# Nanobody mutations against a head-tail adaptor protein

The nanobody covers a patch of strands and neighbouring loops on a head-tail adaptor protein. This surface offers exposed backbone, several threonines, an arginine, a tryptophan and a tyrosine.

Target sequence: MRTGLLRDTIAIYRTEIIQDDFGGTTNHHRLLTTTRANVGYKTGAREVVCDELVYTYQVTFEVWQYVKIQEHTDYIMYKDKKYRVLSVIPVPAQQKKVIETELINE

Starting nanobody: QVQLVESGGGLVQPGGRLRLSCAASGFTFRLAEMQWYRQSPGTERELVAAIGSDDGYTDYGDSVKGRFTISRDNAKTTVYLEMNSLKPEDTATYYCSAPYATHEYWGRGTQVTVSS

A model of the two together, with the target as the first chain:
Amino acid sequence: MRTGLLRDTIAIYRTEIIQDDFGGTTNHHRLLTTTRANVGYKTGAREVVCDELVYTYQVTFEVWQYVKIQEHTDYIMYKDKKYRVLSVIPVPAQQKKVIETELINE
Amino acid sequence: QVQLVESGGGLVQPGGRLRLSCAASGFTFRLAEMQWYRQSPGTERELVAAIGSDDGYTDYGDSVKGRFTISRDNAKTTVYLEMNSLKPEDTATYYCSAPYATHEYWGRGTQVTVSS
């Protein structure tokens, strides 16, 4: 796929737990990659009065197959919003993968 | 500061060859997908070629597939575009692009002119 759909920019981060020299732990967010993606909105739905709720809540990202991403430790930043990875679905025939996400408030 | 500087453009006859370079700095180059775009006056900017942070992954616009080759050198933080069998319709300003921190960053471009 070579359309304008690959024009959206995303960054993929991994949360790592790092133990400091004092026995405490902190969450460290490491950048894994920045890449372009095909962004899709997964609508279950309905219409009408509340369109925006559906669009802002569930998003799919189509990226090249080499992009590393794991469901529990990784999240996507897109247009300054944070998305939790729900599933990663390989599409090897197209050398791509589809990442299903949901918006994380706060 | 993110900087992308294109070079290697010029005037060439149809069927000719050029090699464009894009020197990058100010970001973690080895983690970023890099791209070349081009634009002629009065047209929209179009994707020419893309290369992943894993350089085994490349993509090309239909009009340049088979004639252009994108590559990268992470040690020199440089992306290249080898252009072969150039045609008058390849005449454009060529731009290097990188996604960084969810923003799209662009160079100033280098002019390629293909005419007899």

Numbering is sequential along each chain, without an antibody scheme. All structures and effects on binding here are computed predictions, not measurements. Each trial mutates the reference, the best binder so far, beginning with the starting nanobody.

1. Binder E33, in CDR1, hydrogen-bonds with target T34, T35 and R36, while CDR3's E104 forms a salt bridge with R36. What affinity change is expected from E33F with E104D? A decrease. No reliable pose emerges. Losing E33's polar side chain may matter, but the mutations are not tested separately.

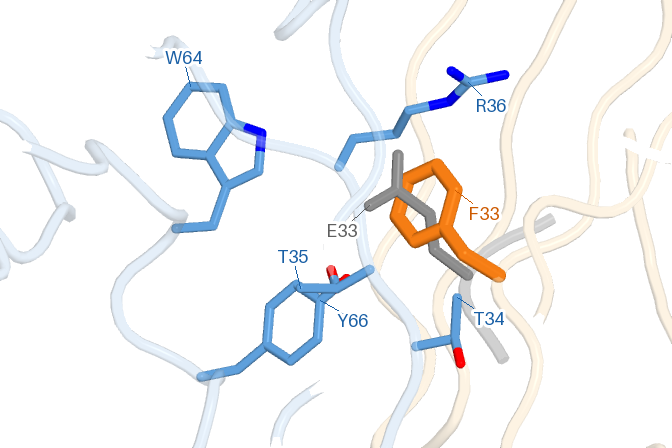
E33F with target T34, T35, R36, W64 and Y66, showing the old side chain in gray, the new in orange and target residues in blue. Only one of the repeated predictions is pictured each time, with dashes for its possible hydrogen bonds; only those that persist from model to model count as bonds in the text.

2. In CDR2, Y57 lies against target W64, Q65 and Y66, and D59 grazes M1, R2 and W64. Is Y57G with D59A predicted to bind worse than the reference? No, far better, and it becomes the reference. Binder A59 and framework L47 now pack against W64, and binder Y60's backbone hydrogen-bonds to target Q95. Shedding bulk and charge together probably lets this face settle closer.

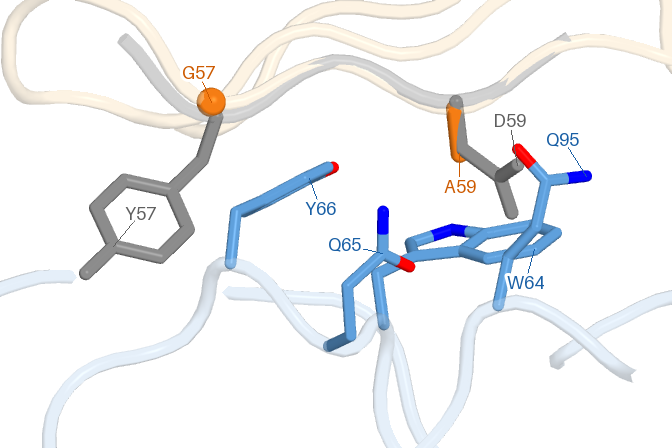
Y57G and D59A with target W64, Q65, Y66 and Q95, the old binder overlaid on the new pose.

3. CDR1's L31 rests on the target's own L31 and hydrogen-bonds through its backbone to target T33 and T34. CDR2's T58 brushes target Y66 and Q95. What happens to binding with L31F and T58E? It is predicted to stay about level, so the reference stands. Both positions keep their contacts, suggesting that another hydrophobic side chain can serve at 31.

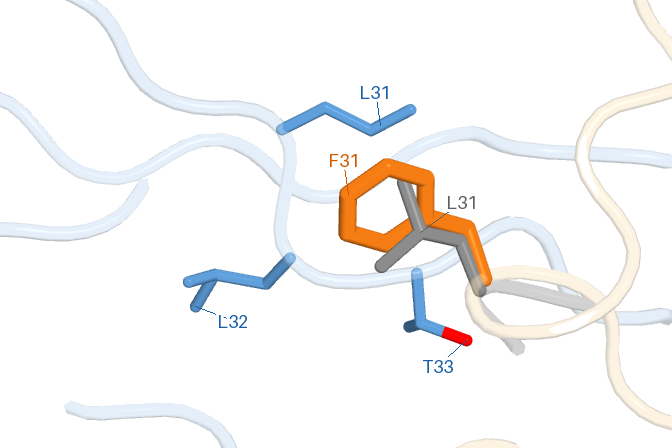
Binder L31F beside target L31, L32 and T33.

4. CDR2's S53 hydrogen-bonds to target T33. Does S53N leave predicted binding unchanged? Essentially yes, and serine is retained. Asparagine bonds to T33 and also reaches the backbone of target L32. The extra bond may only repay the cost of taking the amide out of water.

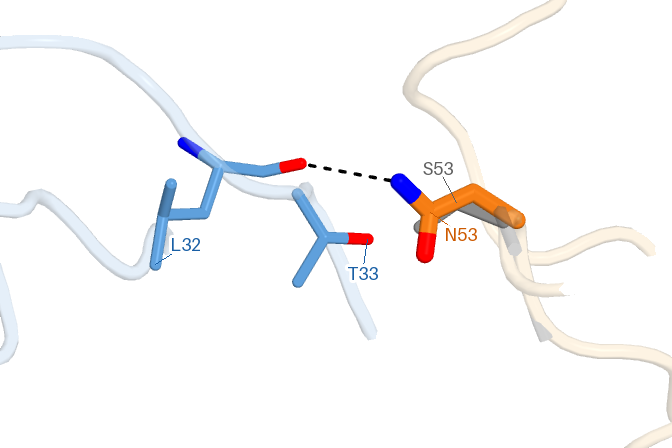
S53N beside target L32 and T33.

5. Binder S53 bonds to target T33, whereas CDR3's A101 has no lasting contact. How is affinity expected to change with S53L and A101Q? It falls. Binder L53 packs against T33 without the hydrogen bond, Q101 skims target T34, and binder L31 loses its packing and backbone bonds. Either larger side chain could be nudging CDR1 off the strand.

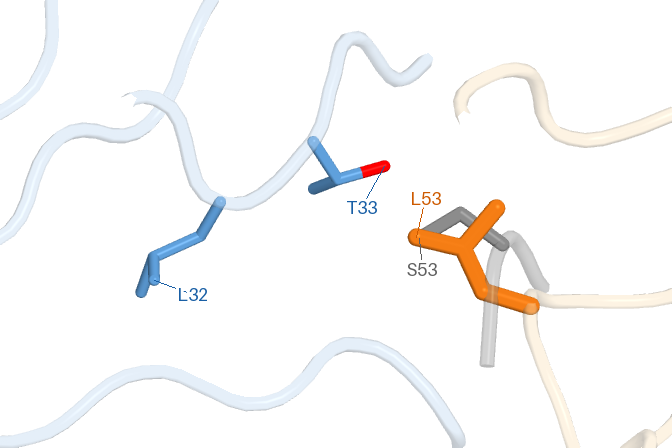
S53L with target L32 and T33.

6. Binder L31 holds the target strand at L31, T33 and T34, and CDR2's I51 just reaches target Y66. Is L31K with I51E modelled as a weaker binder than the reference? Yes, weaker. Binder K31 finds no steady partner, while E51 still grazes Y66. Binder E33 loses its bonds to the target backbone, and A50 leaves target W64. Placing charges at two hydrophobic positions may unsettle the loops.

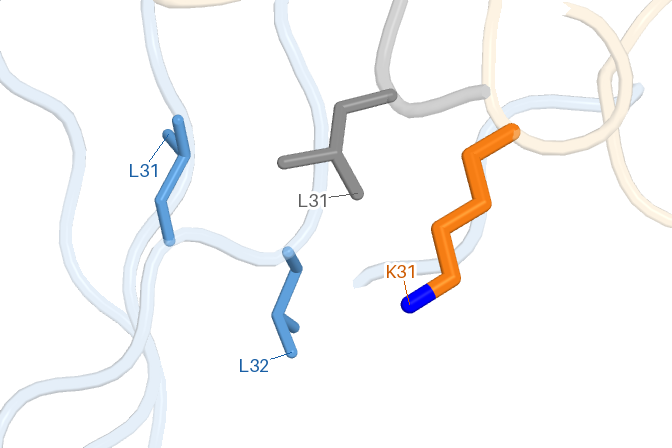
Binder L31K with target L31 and L32.

7. CDR2's D54 brushes target K68. CDR3's P99 nestles against target T9, T34, T35 and R36, with a backbone bond to T34. What happens to predicted binding with D54W and P99F? It drops sharply. The pose shifts, binder W54 has no stable contact, and F99 keeps some packing but loses the bond. Binder T102 meets T9, but binder L31 releases the strand. The ring at 99 may be too large, though D54W could contribute.

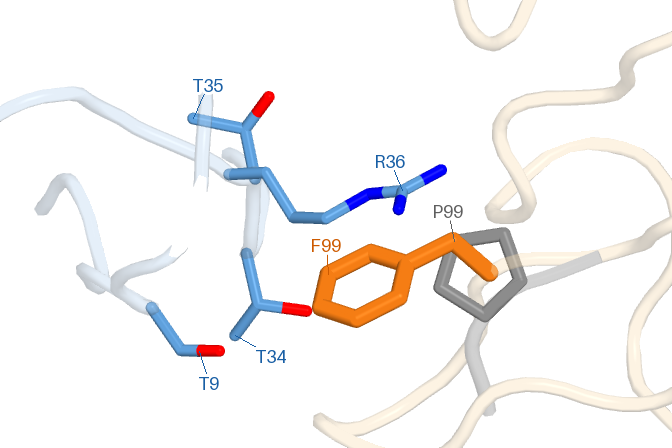
P99F with target T9, T34, T35 and R36, the old binder overlaid on the new pose.

8. CDR2's A50 sits against target W64. Does A50I leave binding unchanged? No, predicted binding falls steeply. The binder cannot be placed confidently, so its new contacts are unknown. This single mutation suggests that the space beside the tryptophan fits a methyl group but not a branched chain.

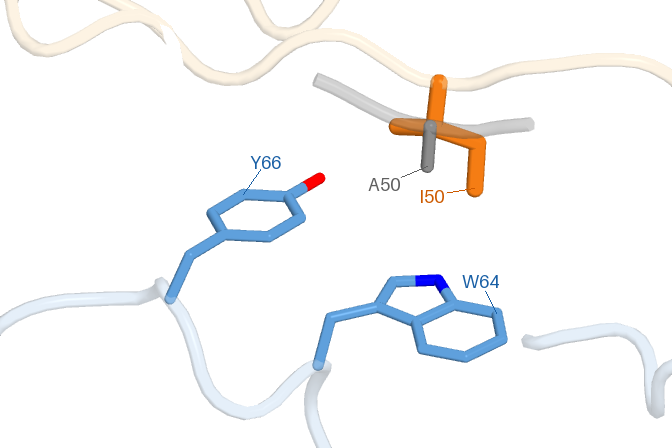
A50I with target W64 and Y66.

9. Binder A50 touches target W64, and binder E104 pairs with target R36. What is the expected affinity change for A50F with E104W? A large decrease. There is no trustworthy pose. Crowding at 50 would agree with trial 8, and removing the negative charge at 104 may add to the cost.

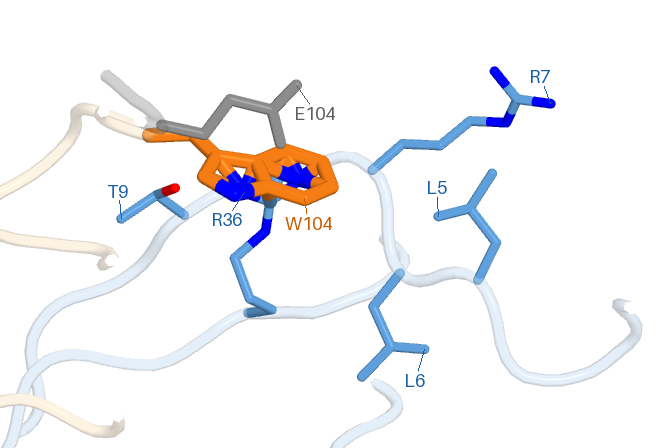
E104W with target L5, L6, R7, T9 and R36.

10. CDR2's G52 lightly touches target Y66, while binder E104 makes its salt bridge to target R36. Is G52L with E104L predicted to bind worse than the reference? Yes, far worse. Again the pose is uncertain. Leucine cannot form the salt bridge and may not fit where glycine does, so either mutation could be responsible.

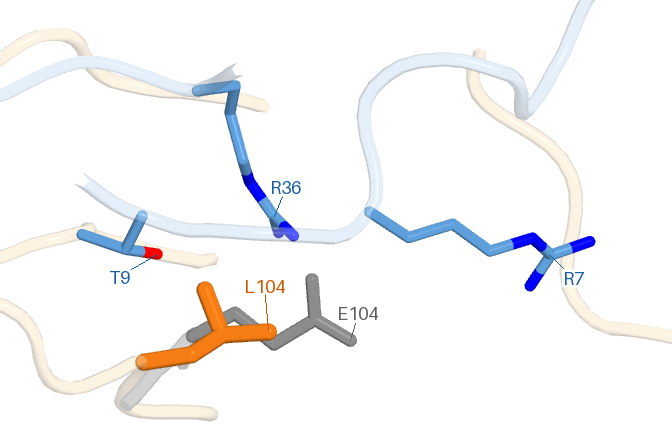
E104L with target R7, T9 and R36.

11. CDR1's Q35 lies along target R36 and hydrogen-bonds to it. What happens to binding with Q35W? It is predicted to weaken greatly. The tryptophan packs against target L6, R36 and W64, but the hydrogen bond disappears, as do binder L31's packing and binder E33's bonds to the target backbone. The ring appears to gain its contacts by prying CDR1 from the strand.

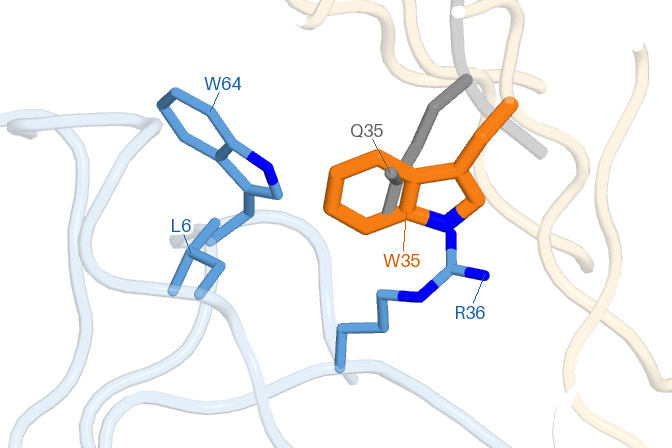
Q35W with target L6, R36 and W64.

12. Binder P99 contacts target T9 and T34 through R36. Does P99A leave computed binding unchanged? No, it rises, and this design becomes the reference. Alanine keeps the backbone bond to T34 and most of the packing, and binder D55 gains a salt bridge with target K68. A small residue free of proline's ring constraint may let CDR3 sit more comfortably.

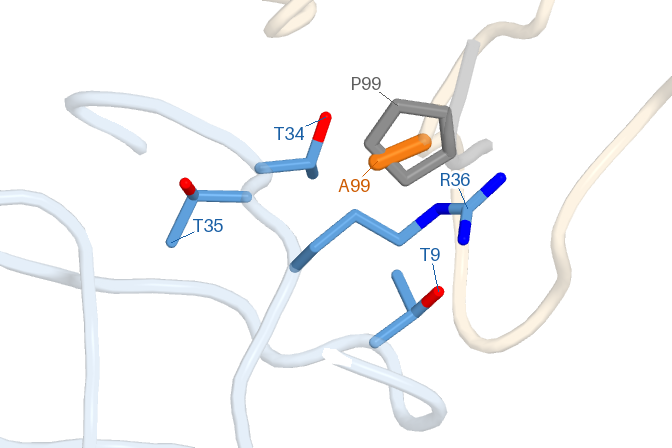
P99A with target T9, T34, T35 and R36.

13. In CDR3, H103 grazes target T9, and E104 packs and pairs with target R36. What affinity change is expected from H103N with E104D? An increase, and both mutations enter the reference. Binder N103 remains peripheral, while D104 keeps the R36 contacts and adds a hydrogen bond to T9. The shorter acid may be better placed, although H103N could share the credit. In hindsight, E33F looks the likelier problem in trial 1.

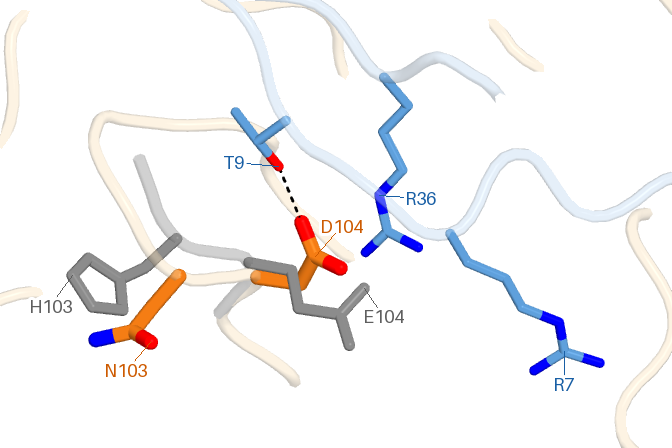
H103N and E104D with target R7, T9 and R36.

14. Binder A99 touches target T35 and bonds through its backbone to T34, while binder D104 engages target T9 and R36. Is A99L with D104E predicted to bind worse than the reference? Yes, worse. Binder L99 packs more widely and E104 keeps the salt bridge, but their bonds to T34 and T9 vanish. Binder A59 and T102 gain contacts, yet binder L31 leaves the strand. As in trial 7, bulk at 99 is a plausible but unisolated cause.

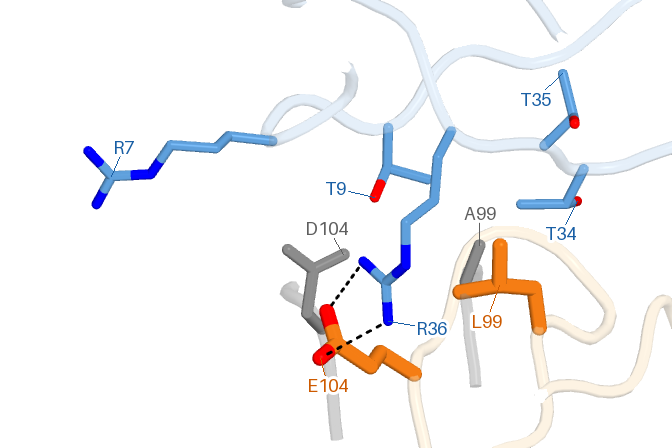
A99L and D104E with target R7, T9, T34, T35 and R36.

15. Binder S53 still hydrogen-bonds to target T33. What happens to predicted binding with S53A? It stays about the same, and the reference is kept. Alanine only brushes T33, which suggests that this hydrogen bond contributes little.

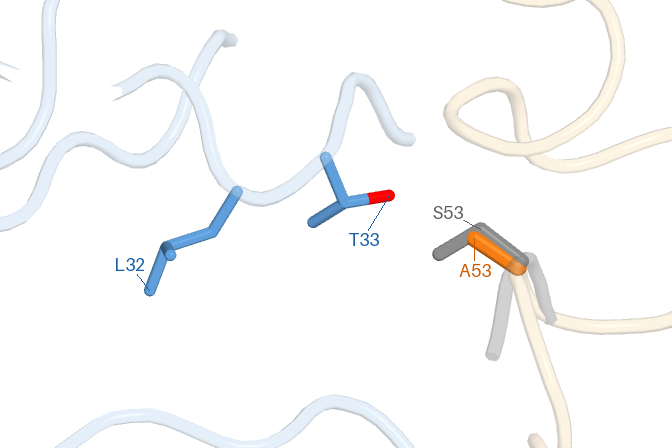
S53A beside target L32 and T33.

16. Binder E33 hydrogen-bonds with target T34, T35, R36 and Y66, while CDR3's T102 has no persistent contact. Does E33F with T102I leave modelled binding unchanged? No, it goes down. In a shifted pose, binder F33 packs against target T35, R36 and W64, and I102 against target M77 and D80. Other contacts form too, but position 33 loses its hydrogen bonds, and framework Y37 and L47 come away from target L5 and W64. New packing apparently cannot replace the polar network, consistent with trial 1.

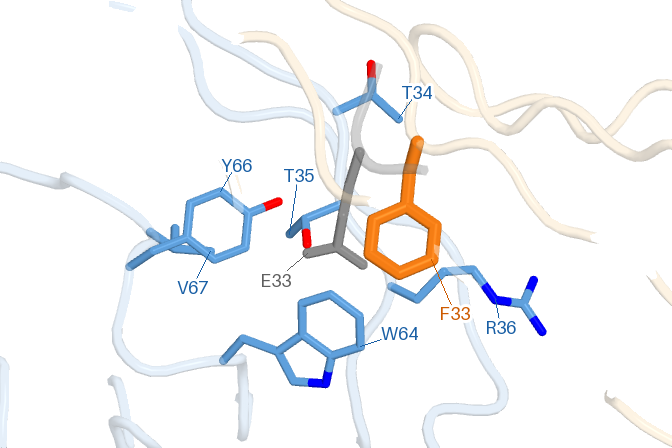
E33F with target T34, T35, R36, W64, Y66 and V67.

The best design is the reference from trial 13, carrying Y57G, D59A, P99A, H103N and E104D. It is predicted to bind far better than the starting nanobody, with a confidently modelled interface.

Final nanobody: QVQLVESGGGLVQPGGRLRLSCAASGFTFRLAEMQWYRQSPGTERELVAAIGSDDGGTAYGDSVKGRFTISRDNAKTTVYLEMNSLKPEDTATYYCSAAYATNDYWGRGTQVTVSS

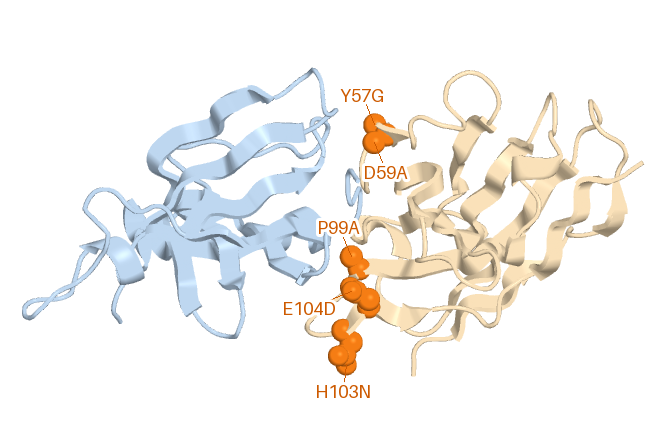
The final complex, with the target in pale blue, the binder in pale orange and the side chains that differ from the start as orange spheres.

The predictions favor a binder that holds the target strand around T33 and T34 through backbone bonds from positions 31, 33 and 99. That arrangement goes with a hydrophobic residue at 31, glutamate at 33 and a small alanine at 99. Target R36 is best surrounded by hydrogen-bonding partners, here binder Q35, Y37 and S97, plus an acid at 104, where aspartate also reaches target T9.

Around target W64, the predictions favor compact residues: alanine at binder 50, and glycine at 57 together with alanine at 59, alongside framework L47. Binder position 53 is more forgiving, accepting serine, asparagine or alanine.

The clearest things to avoid are larger side chains at binder 35 and 50. Paired mutations also argue against bulk at 99, phenylalanine at 33, charges at 31 and 51, and hydrophobic replacements at 52 and 104. Extra packing is a poor trade in these predictions when it costs the hydrogen bonds to the target strand.